# Nanobody variants against an HTH arsR-type domain protein

The target, an HTH arsR-type domain-containing protein from Actinophytocola sp.: MDHDEVAERRFDVSRALDNRVRLAVLCALAAGDVPVADLVERMGGTVPGHLTVLRAAGLVDTGLAGRVRLASLHVVALLRALDAVASVERQPSG

The starting nanobody, numbered sequentially along the chain: QVQLQESGGGLVQAGGSLRLSCAASERTLSDFSVGWFRQAPGREREFLAQISWNGASTYYAESVKDRTTISRDNAKNTVYLEMNNLNADDTGIYFCAAAFLSFPYDPMFLVYWGQGTQVTVSS

Structure prediction before any mutation:
């Protein structure tokens, strides 16, 4: 609610993004919700621990059927912005 | 979940050309970079080429860049791989795979994989 809470949330989000497996999980979920088992099959046994970090940062939710999804479309926008910044030298040139 | 389907494989004579297609159903590839890989029996999967989601950037493995072209047609929701001057070392299963936006190609970021298409180069 206040500025201190928002600042802490920004650090939590930044910390959660500083991991290749967690980024890969988020990218997979941008295409749609996925069963946890499928994420484990694709990305390995560390996924459940990474999902805990992502949930704590407010980036993903887990539903009743064991499916994982992005917490909001803001997470998709975040991934698009991250890609845009990282791709400055790779912008479309036609 | 989107399925990628490779087509265009089969038996090819040495010195001939390969033209593969990677198509997606039920979802557009327009937010996805696509790469082509191959795997010979008993060997590790080898990166061949990738094309960014918007087609502006392409990257090729050094070993094949002089004879390989990757392209995309987002209206047809398809990515193509052309490779010329084939030899026996090009025999293997060829896979396409997709990553969200321009995120780097490493197996962990690949969201969708095709099932693969066999290419056999005869001498």
């Amino acid at each position: 609610m206040d500025h201190d809470e928002v600042a802490e949330r920004r650090f939590d989000v930044s910390r959660a993004l500083d991991n290749r497996v967690r980024l890969a999980v988020l990218c997979a979920l941008a295409a749609g919700d996925v069963p946890v088992a499928d994420l484990v099959e694709r990305m390995g046994g560390t996924v459940p621990g990474h999902l805990t970090v992502l949930r704590a940062a407010g980036l993903v939710d887990t539903g009743l059927a064991g499916r994982v999804r992005l917490a909001s479309l803001h997470v998709v926008a975040l991934l698009r912005a991250l890609d845009a910044v990282a791709s400055v030298e790779r912008q479309p040139s036609g | 979940q989107v399925q990628l389907q490779e087509s265009g494989g089969g038996l090819v004579q040495a010195g001939g050309s390969l033209r593969l297609s990677c198509a997606a159903s039920e979802r557009t590839l327009s937010d996805f970079s696509v790469g082509w890989f191959r795997q010979a029996p008993g060997r590790e999967r080898e990166f061949l080429a990738q094309i960014s989601w918007n087609g502006a950037s392409t990257y090729y493995a050094e070993s094949v860049k002089d004879r390989t072209t990757i392209s995309r047609d987002n209206a047809k929701n398809t990515v193509y791989l052309e490779m010329n001057n084939l030899n026996a070392d090009d025999t293997g299963i060829y896979f396409c795979a997709a990553a969200f936006l321009s995120f780097p190609y490493d197996p962990m970021f690949l969201v969708y994989w095709g099932q693969g298409t066999q290419v056999t180069v005869s001498s």

Structures and outcomes alike are computed rather than measured, so each change in binding is a model's prediction for that variant.

## The three binding loops

The first variant, p.Tyr59Ile + p.Phe103Val, replaces aromatic residues in CDR2 and CDR3, neither of which touches the target consistently. Computed binding goes down relative to the parent sequence, the best design so far, and the model cannot place the variant reliably. The contacts do not explain the loss.

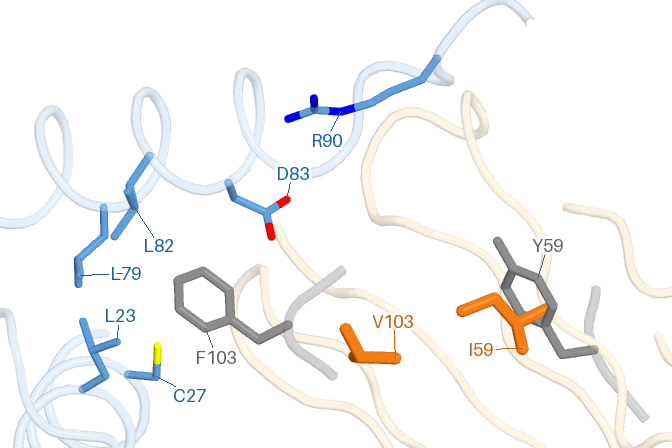
Replacements p.Phe103Val + p.Tyr59Ile near target Leu79, Asp83 and Arg90, with old side chains in gray, new ones in orange and target residues in blue. These views use one predicted model apiece and draw its polar contacts as dashes; the text follows the consensus of the predictions, so the two can differ.

In CDR1, p.Arg27Tyr replaces an arginine that rests against the target's Ala31 and hydrogen-bonds to its backbone. Computed binding goes down, with no dependable pose. A rigid ring probably cannot follow arginine's flexible path to that backbone.

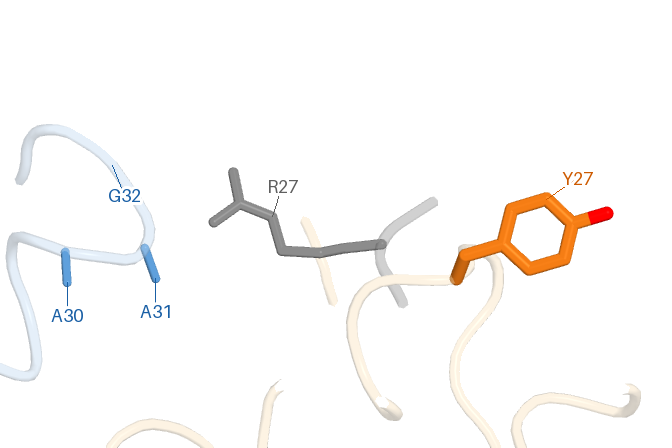
Replacement p.Arg27Tyr, overlaid on the parent's pose, with target Ala30, Ala31 and Gly32.

The variant p.Phe100Lys + p.Asp106Glu alters two CDR3 residues. Phe100 packs against the target's Cys27, Ala30 and Leu79, while Asp106 forms a salt bridge with target Arg20. Computed binding drops sharply, and the pose becomes uncertain. Glutamate keeps the negative charge, so lysine on a nonpolar patch is the likelier cause, though neither is tested alone.

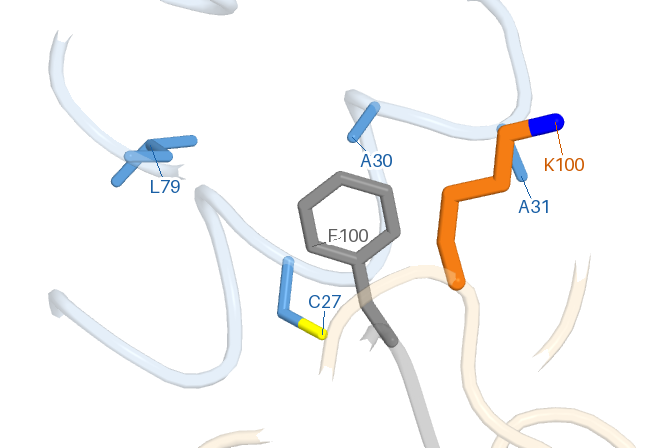
Replacement p.Phe100Lys with target Cys27, Ala30, Ala31 and Leu79.

With p.Asp31Thr + p.Phe109Lys, the binder gives up an aspartate paired with target Arg80 and a CDR3 ring lying on target Leu23, Ala24 and Cys27. Computed binding goes far down, and no reliable complex emerges. Losing the salt bridge may contribute, as may the cost of bringing a charge onto a hydrophobic helix face.

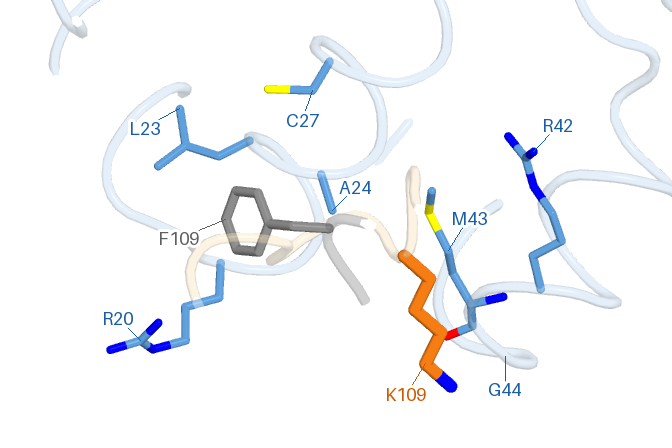
Replacement p.Phe109Lys, overlaid on the parent's pose, with target Leu23, Ala24 and Cys27.

## CDR3 and its neighbors along the target helices

Three replacements combine in p.Phe100Tyr + p.Phe103Leu + p.Val111Lys. Phe100 covers the patch around target Leu79, Phe103 has no steady partner, and Val111 touches target Ala28 while its backbone bonds to target Arg42. The result is a large fall in computed binding, without a trustworthy pose. The added hydroxyl may suit the nonpolar patch poorly, or lysine may be repelled by Arg42.

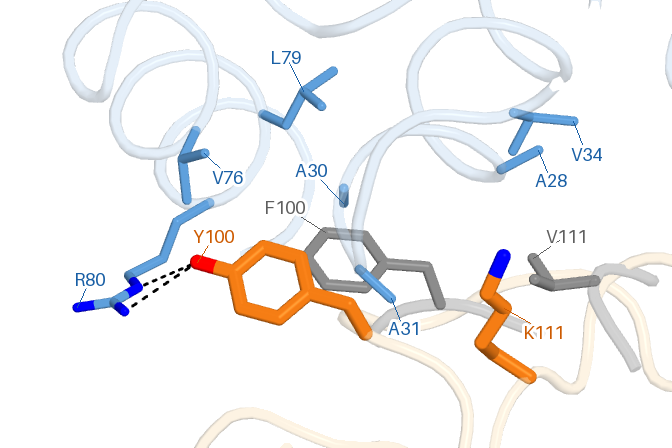
Replacements p.Phe100Tyr + p.Val111Lys with target Ala28, Ala30, Val76 and Leu79.

In p.Asn54Ser + p.Asp106Gly + p.Phe109His, the CDR2 asparagine has no regular contact, whereas Asp106 pairs with target Arg20 and Phe109 covers target Leu23, Ala24 and Cys27. Computed binding goes down steeply, leaving the placement unresolved. Histidine is smaller and more polar than phenylalanine, and glycine cannot form a salt bridge, so both could weaken the modelled interface.

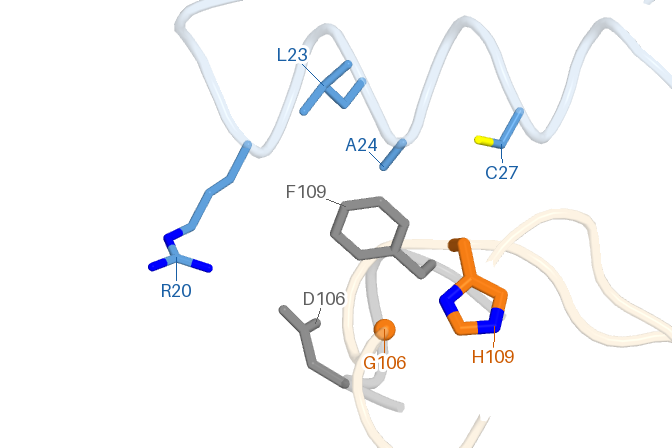
Replacements p.Phe109His + p.Asp106Gly with target Arg20, Leu23, Ala24 and Cys27.

The variant p.Arg27Leu + p.Met108Ser + p.Phe109Leu changes the arginine bonded to target Ala31, the methionine lying across target Val21, Ala24 and Met43, and the ring beside it. A large loss of computed binding follows, and the model settles on no clear pose. Shrinking two adjacent hydrophobic residues plausibly leaves the helix poorly covered, while Leu27 cannot make arginine's hydrogen bond.

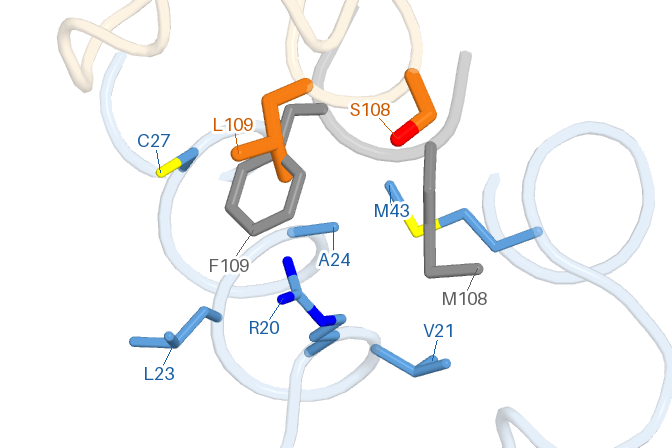
Replacements p.Phe109Leu + p.Met108Ser with target Val21, Leu23, Ala24, Cys27 and Met43.

## CDR1 and the middle of CDR3

In p.Arg27Lys + p.Asp31Gly + p.Asn54Gln, the first two old residues engage target Ala31 and Arg80, respectively, and the third has no steady contact. Computed binding is essentially unchanged, so the parent sequence stays. Lys27 only grazes Ala31, Gly31 bonds to Arg80 through its backbone, and Gln54 finds no partner. The salt bridge therefore seems dispensable in this combination.

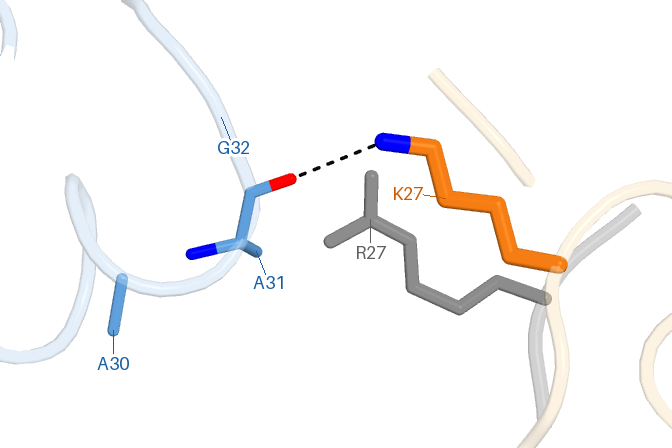
Replacement p.Arg27Lys with target Ala30, Ala31 and Gly32.

On its own, p.Met108Leu replaces the methionine that touches target Val21, Ala24 and Met43. Computed binding goes up, and this variant becomes the parent sequence. The pose shifts: Leu108 sits against target Arg20 and Val21, Phe100 also reaches target Val76, and Tyr112 leaves target Ala31. Leucine stays hydrophobic but is branched and less flexible, which may seat the loop better.

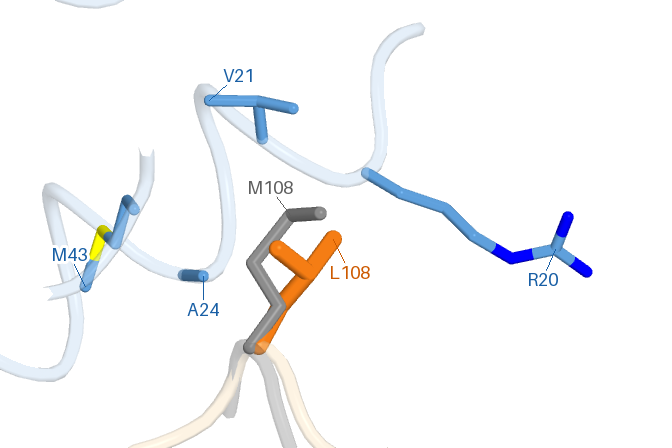
Replacement p.Met108Leu with target Arg20, Val21, Ala24 and Met43.

The variant p.Phe32Trp + p.Ser102Arg + p.Asp106Gly starts from this new pose, in which Phe32 and Asp106 merely brush target Ala31 and Arg20, respectively, and Ser102 hydrogen-bonds to target Asp83. Computed binding goes down. Trp32 does pack against Ala31, and Arg102 adds a salt bridge to Asp83 and a hydrogen bond to target Ser87. However, the binder moves, Gly106 has no partner, Arg27 stops packing against Ala31, and Leu108 leaves Arg20. The new contacts apparently do not repay those disturbed.

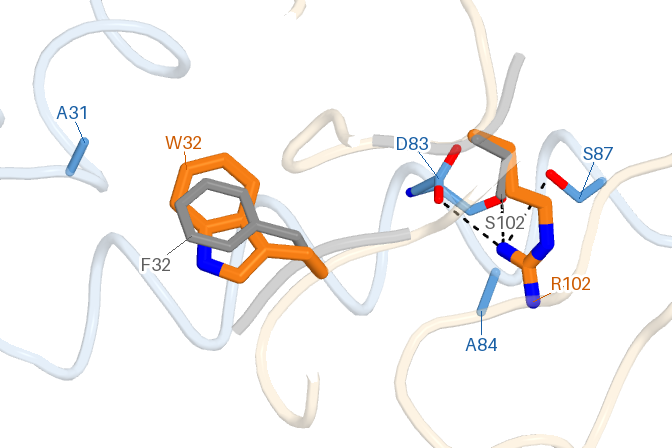
Replacements p.Ser102Arg + p.Phe32Trp with target Ala31, Asp83 and Ser87.

The replacement p.Phe32Tyr adds a hydroxyl to the ring that skims target Ala31. Computed binding holds about level, and the parent sequence is retained. Tyr32 touches Ala31 just as lightly, while Arg27 loses its packing there. The hydroxyl seems to gain nothing at this edge.

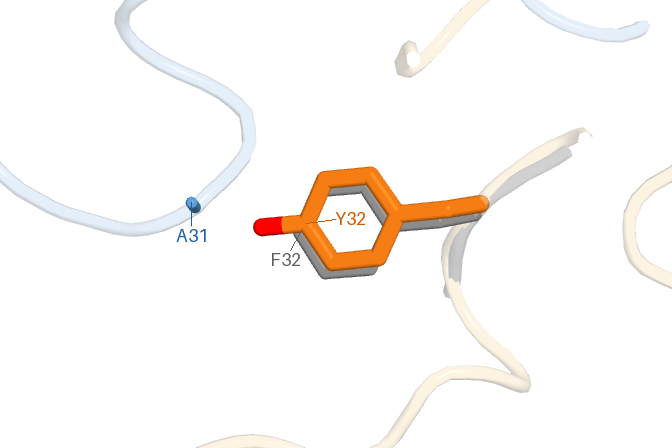
Replacement p.Phe32Tyr with target Ala31.

## The two ends of CDR3

In p.Phe100Pro, the ring being replaced spans the target's Cys27, Ala30, Val76, Leu79 and Arg80. Computed binding falls a long way, and no credible pose remains. This single replacement shows that position 100 matters to the prediction. Proline probably leaves the patch uncovered, and it may also distort the loop's backbone.

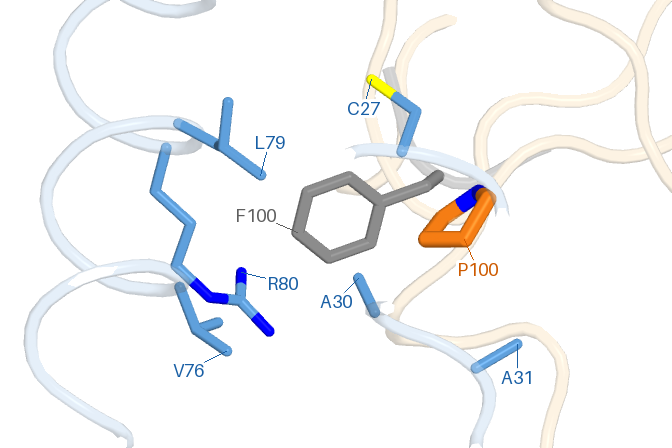
Replacement p.Phe100Pro with target Cys27, Ala30, Val76, Leu79 and Arg80.

All three loops change in p.Arg27His + p.Tyr59Phe + p.Phe109Thr. Arg27 bonds to target Ala31, Tyr59 touches target Pro92 in this parent, and Phe109 still lies on target Leu23, Ala24 and Cys27. Computed binding goes down heavily, with the binder's position in doubt. Small, polar threonine is a poor substitute for a broad ring, though the other replacements may share responsibility.

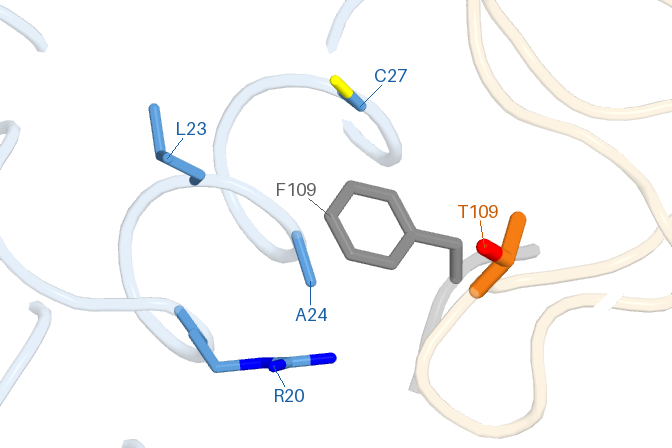
Replacement p.Phe109Thr with target Arg20, Leu23, Ala24 and Cys27.

The replacement p.Leu110Tyr acts on a leucine that packs against target Arg42. Down goes computed binding. Tyr110 makes no lasting contact, and the pose shifts. Phe103 and Phe109 reach target Arg20 and Leu108 trades it for target Met43, but Arg27 loses both its contacts with target Ala31. The loss may come from this repositioning more than from the ring itself.

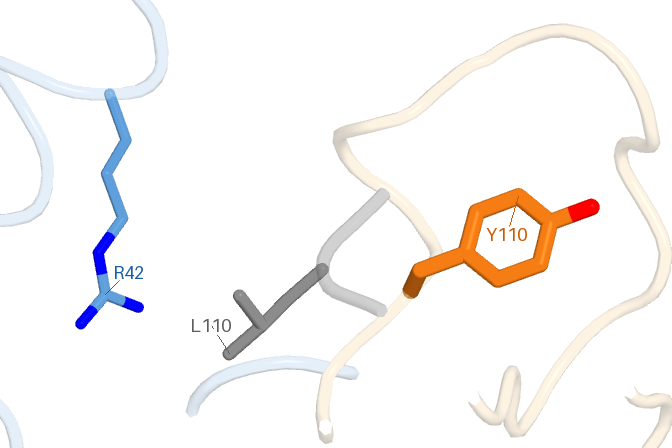
Replacement p.Leu110Tyr with target Arg42.

The variant p.Phe103Gln + p.Leu110Phe + p.Val111Tyr changes the same leucine beside target Arg42, along with two residues that have no steady contact in this parent. Computed binding goes up, and all three replacements pass into the parent sequence. Gln103 has no partner and Phe110 grazes Arg42, but Tyr111 packs against target Ala28, Leu39 and Arg42, with a backbone hydrogen bond to the last.

As the pose shifts, Leu108 gains target Ala24 and Met43, Trp53 hydrogen-bonds to target Asp83, and both Trp53 and Asp31 lose contacts with target Arg80. Tyrosine's longer reach than valine is an attractive explanation for the gain, although no variant isolates it.

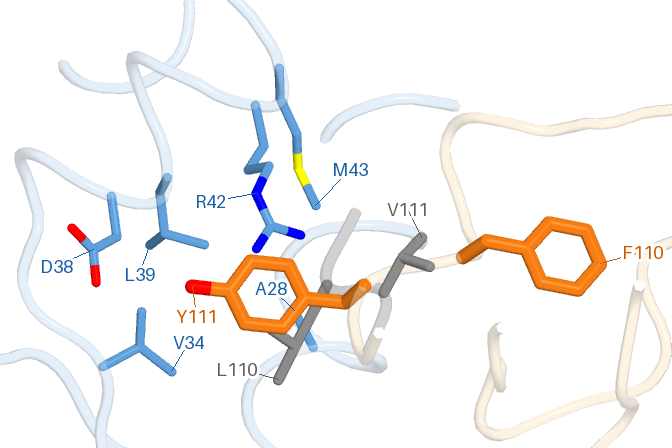
Replacements p.Val111Tyr + p.Leu110Phe, with the two binders overlaid, beside target Ala28, Leu39 and Arg42.

## The rim and the aromatic contacts

Neither residue replaced in p.Phe32Tyr + p.Asn54Asp steadily touches the target in the current parent. Computed binding rises, and the pair is carried forward. Tyr32 brushes target Ala30 and Ala31, Asp54 has no regular partner, and Leu101 exchanges target Cys27 for Arg80. These small changes do not clearly explain the gain. Tyr32 alone was neutral in an earlier parent, so Asp54 or the altered context may matter.

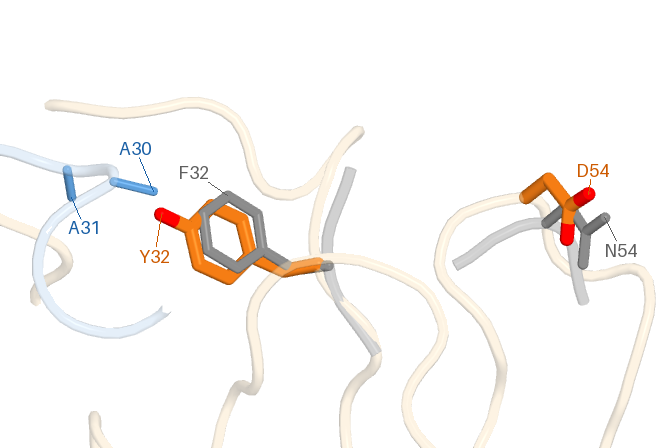
Replacements p.Phe32Tyr + p.Asn54Asp with target Ala30 and Ala31.

With p.Arg27Trp, the arginine that packs and hydrogen-bonds at target Ala31 gives way to a large ring. Computed binding goes down. Trp27 finds no stable contact, Phe100 picks up target Arg80, and Leu101 moves from Arg80 back to target Cys27. Taken with the tyrosine and lysine results, this suggests a preference for a long, flexible, positive side chain.

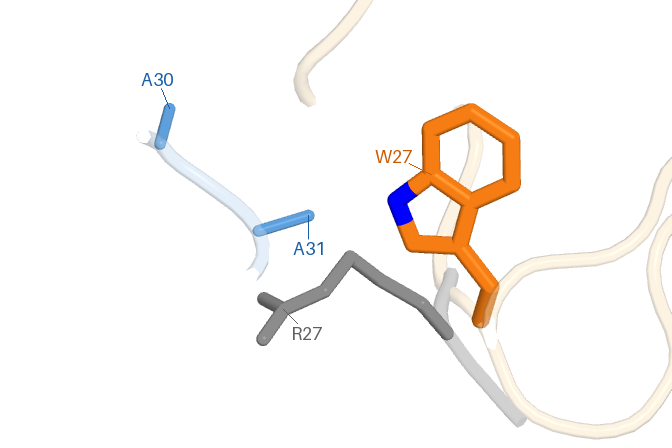
Replacement p.Arg27Trp with target Ala30 and Ala31.

In p.Pro107Glu + p.Phe110Tyr + p.Tyr112Trp, the proline has no steady partner, Phe110 bonds through its backbone to target Arg42, and Tyr112 touches target Ala31 and bonds to the backbone of target Ala28. Computed binding scarcely moves, and the parent sequence stands. Glu107 makes no regular contact, Tyr110 skims Arg42, and Trp112 packs against both alanines. Leu101 leaves target Arg80 for Leu23 and Cys27, while Phe100 gains Arg80. Added packing may roughly offset the lost hydrogen bonds.

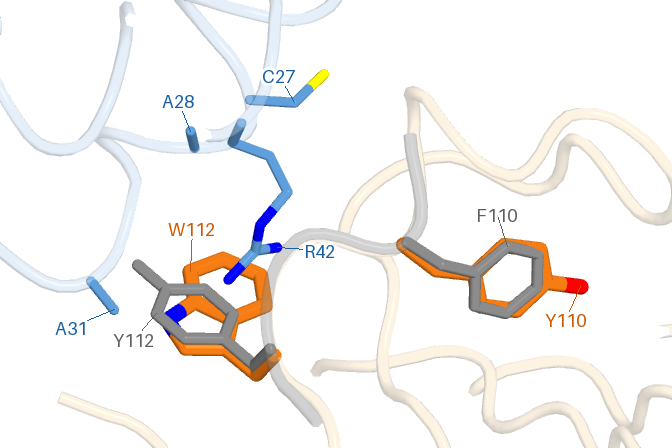
Replacements p.Tyr112Trp + p.Phe110Tyr with target Ala28, Ala31 and Arg42.

The variant p.Tyr32Phe + p.Phe109Leu alters the ring brushing target Ala30 and Ala31 and the ring covering target Leu23, Ala24 and Cys27. Computed binding goes down sharply, with no convincing pose. Because earlier parents tolerate Phe32, Leu109 is the likelier cause, suggesting that hydrophobicity without the ring's breadth is insufficient.

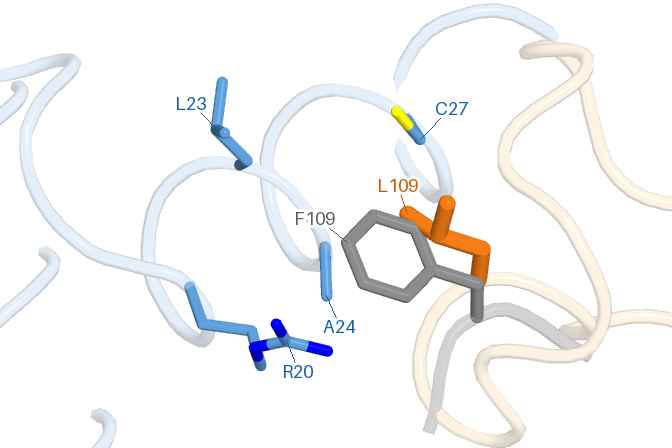
Replacement p.Phe109Leu with target Arg20, Leu23, Ala24 and Cys27.

## What the target asks of a binder

The best design carries p.Phe32Tyr + p.Asn54Asp + p.Phe103Gln + p.Met108Leu + p.Leu110Phe + p.Val111Tyr. Its computed binding is far above that of the starting nanobody, although the predicted interface is only moderately confident.

Its sequence: QVQLQESGGGLVQAGGSLRLSCAASERTLSDYSVGWFRQAPGREREFLAQISWDGASTYYAESVKDRTTISRDNAKNTVYLEMNNLNADDTGIYFCAAAFLSQPYDPLFFYYWGQGTQVTVSS

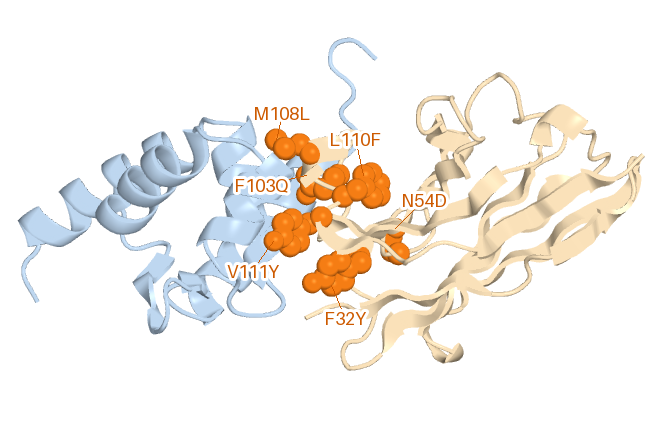
The whole final complex, with the target in pale blue, the binder in pale orange and side chains that differ from the start as orange spheres.

The predictions favor a hydrophobic CDR3 spread over the target's helices. Phe100 covers target Cys27, Ala30 and Leu79, and Phe109 covers target Leu23, Ala24 and Cys27. Every variant replacing either ring loses heavily, though position 109 is never changed alone. Leucine is preferred to methionine at 108, where it meets target Arg20, Val21, Ala24 and Met43. Leu101 packs against target Leu79, Arg80 and Asp83, but is never varied. Tyr111, gained as part of a group, extends the coverage to target Ala28, Leu39, Arg42 and Met43, and position 112 appears to accept either tyrosine or tryptophan.

Polar contacts border this core. Binder Arg27 bonds to the backbone of target Ala31, Trp53 and the backbone of Ser102 bond to target Asp83, and the backbones of residues 110 and 111 bond to target Arg42. Binder Asp31 and Asp106 pair with target Arg80 and Arg20, respectively, although the first can be given up and the second is never tested alone.

The predictions disfavor smaller, polar or charged residues at 100 and 109, tyrosine or tryptophan at 27, and extra contacts at the rim that come at the expense of existing packing.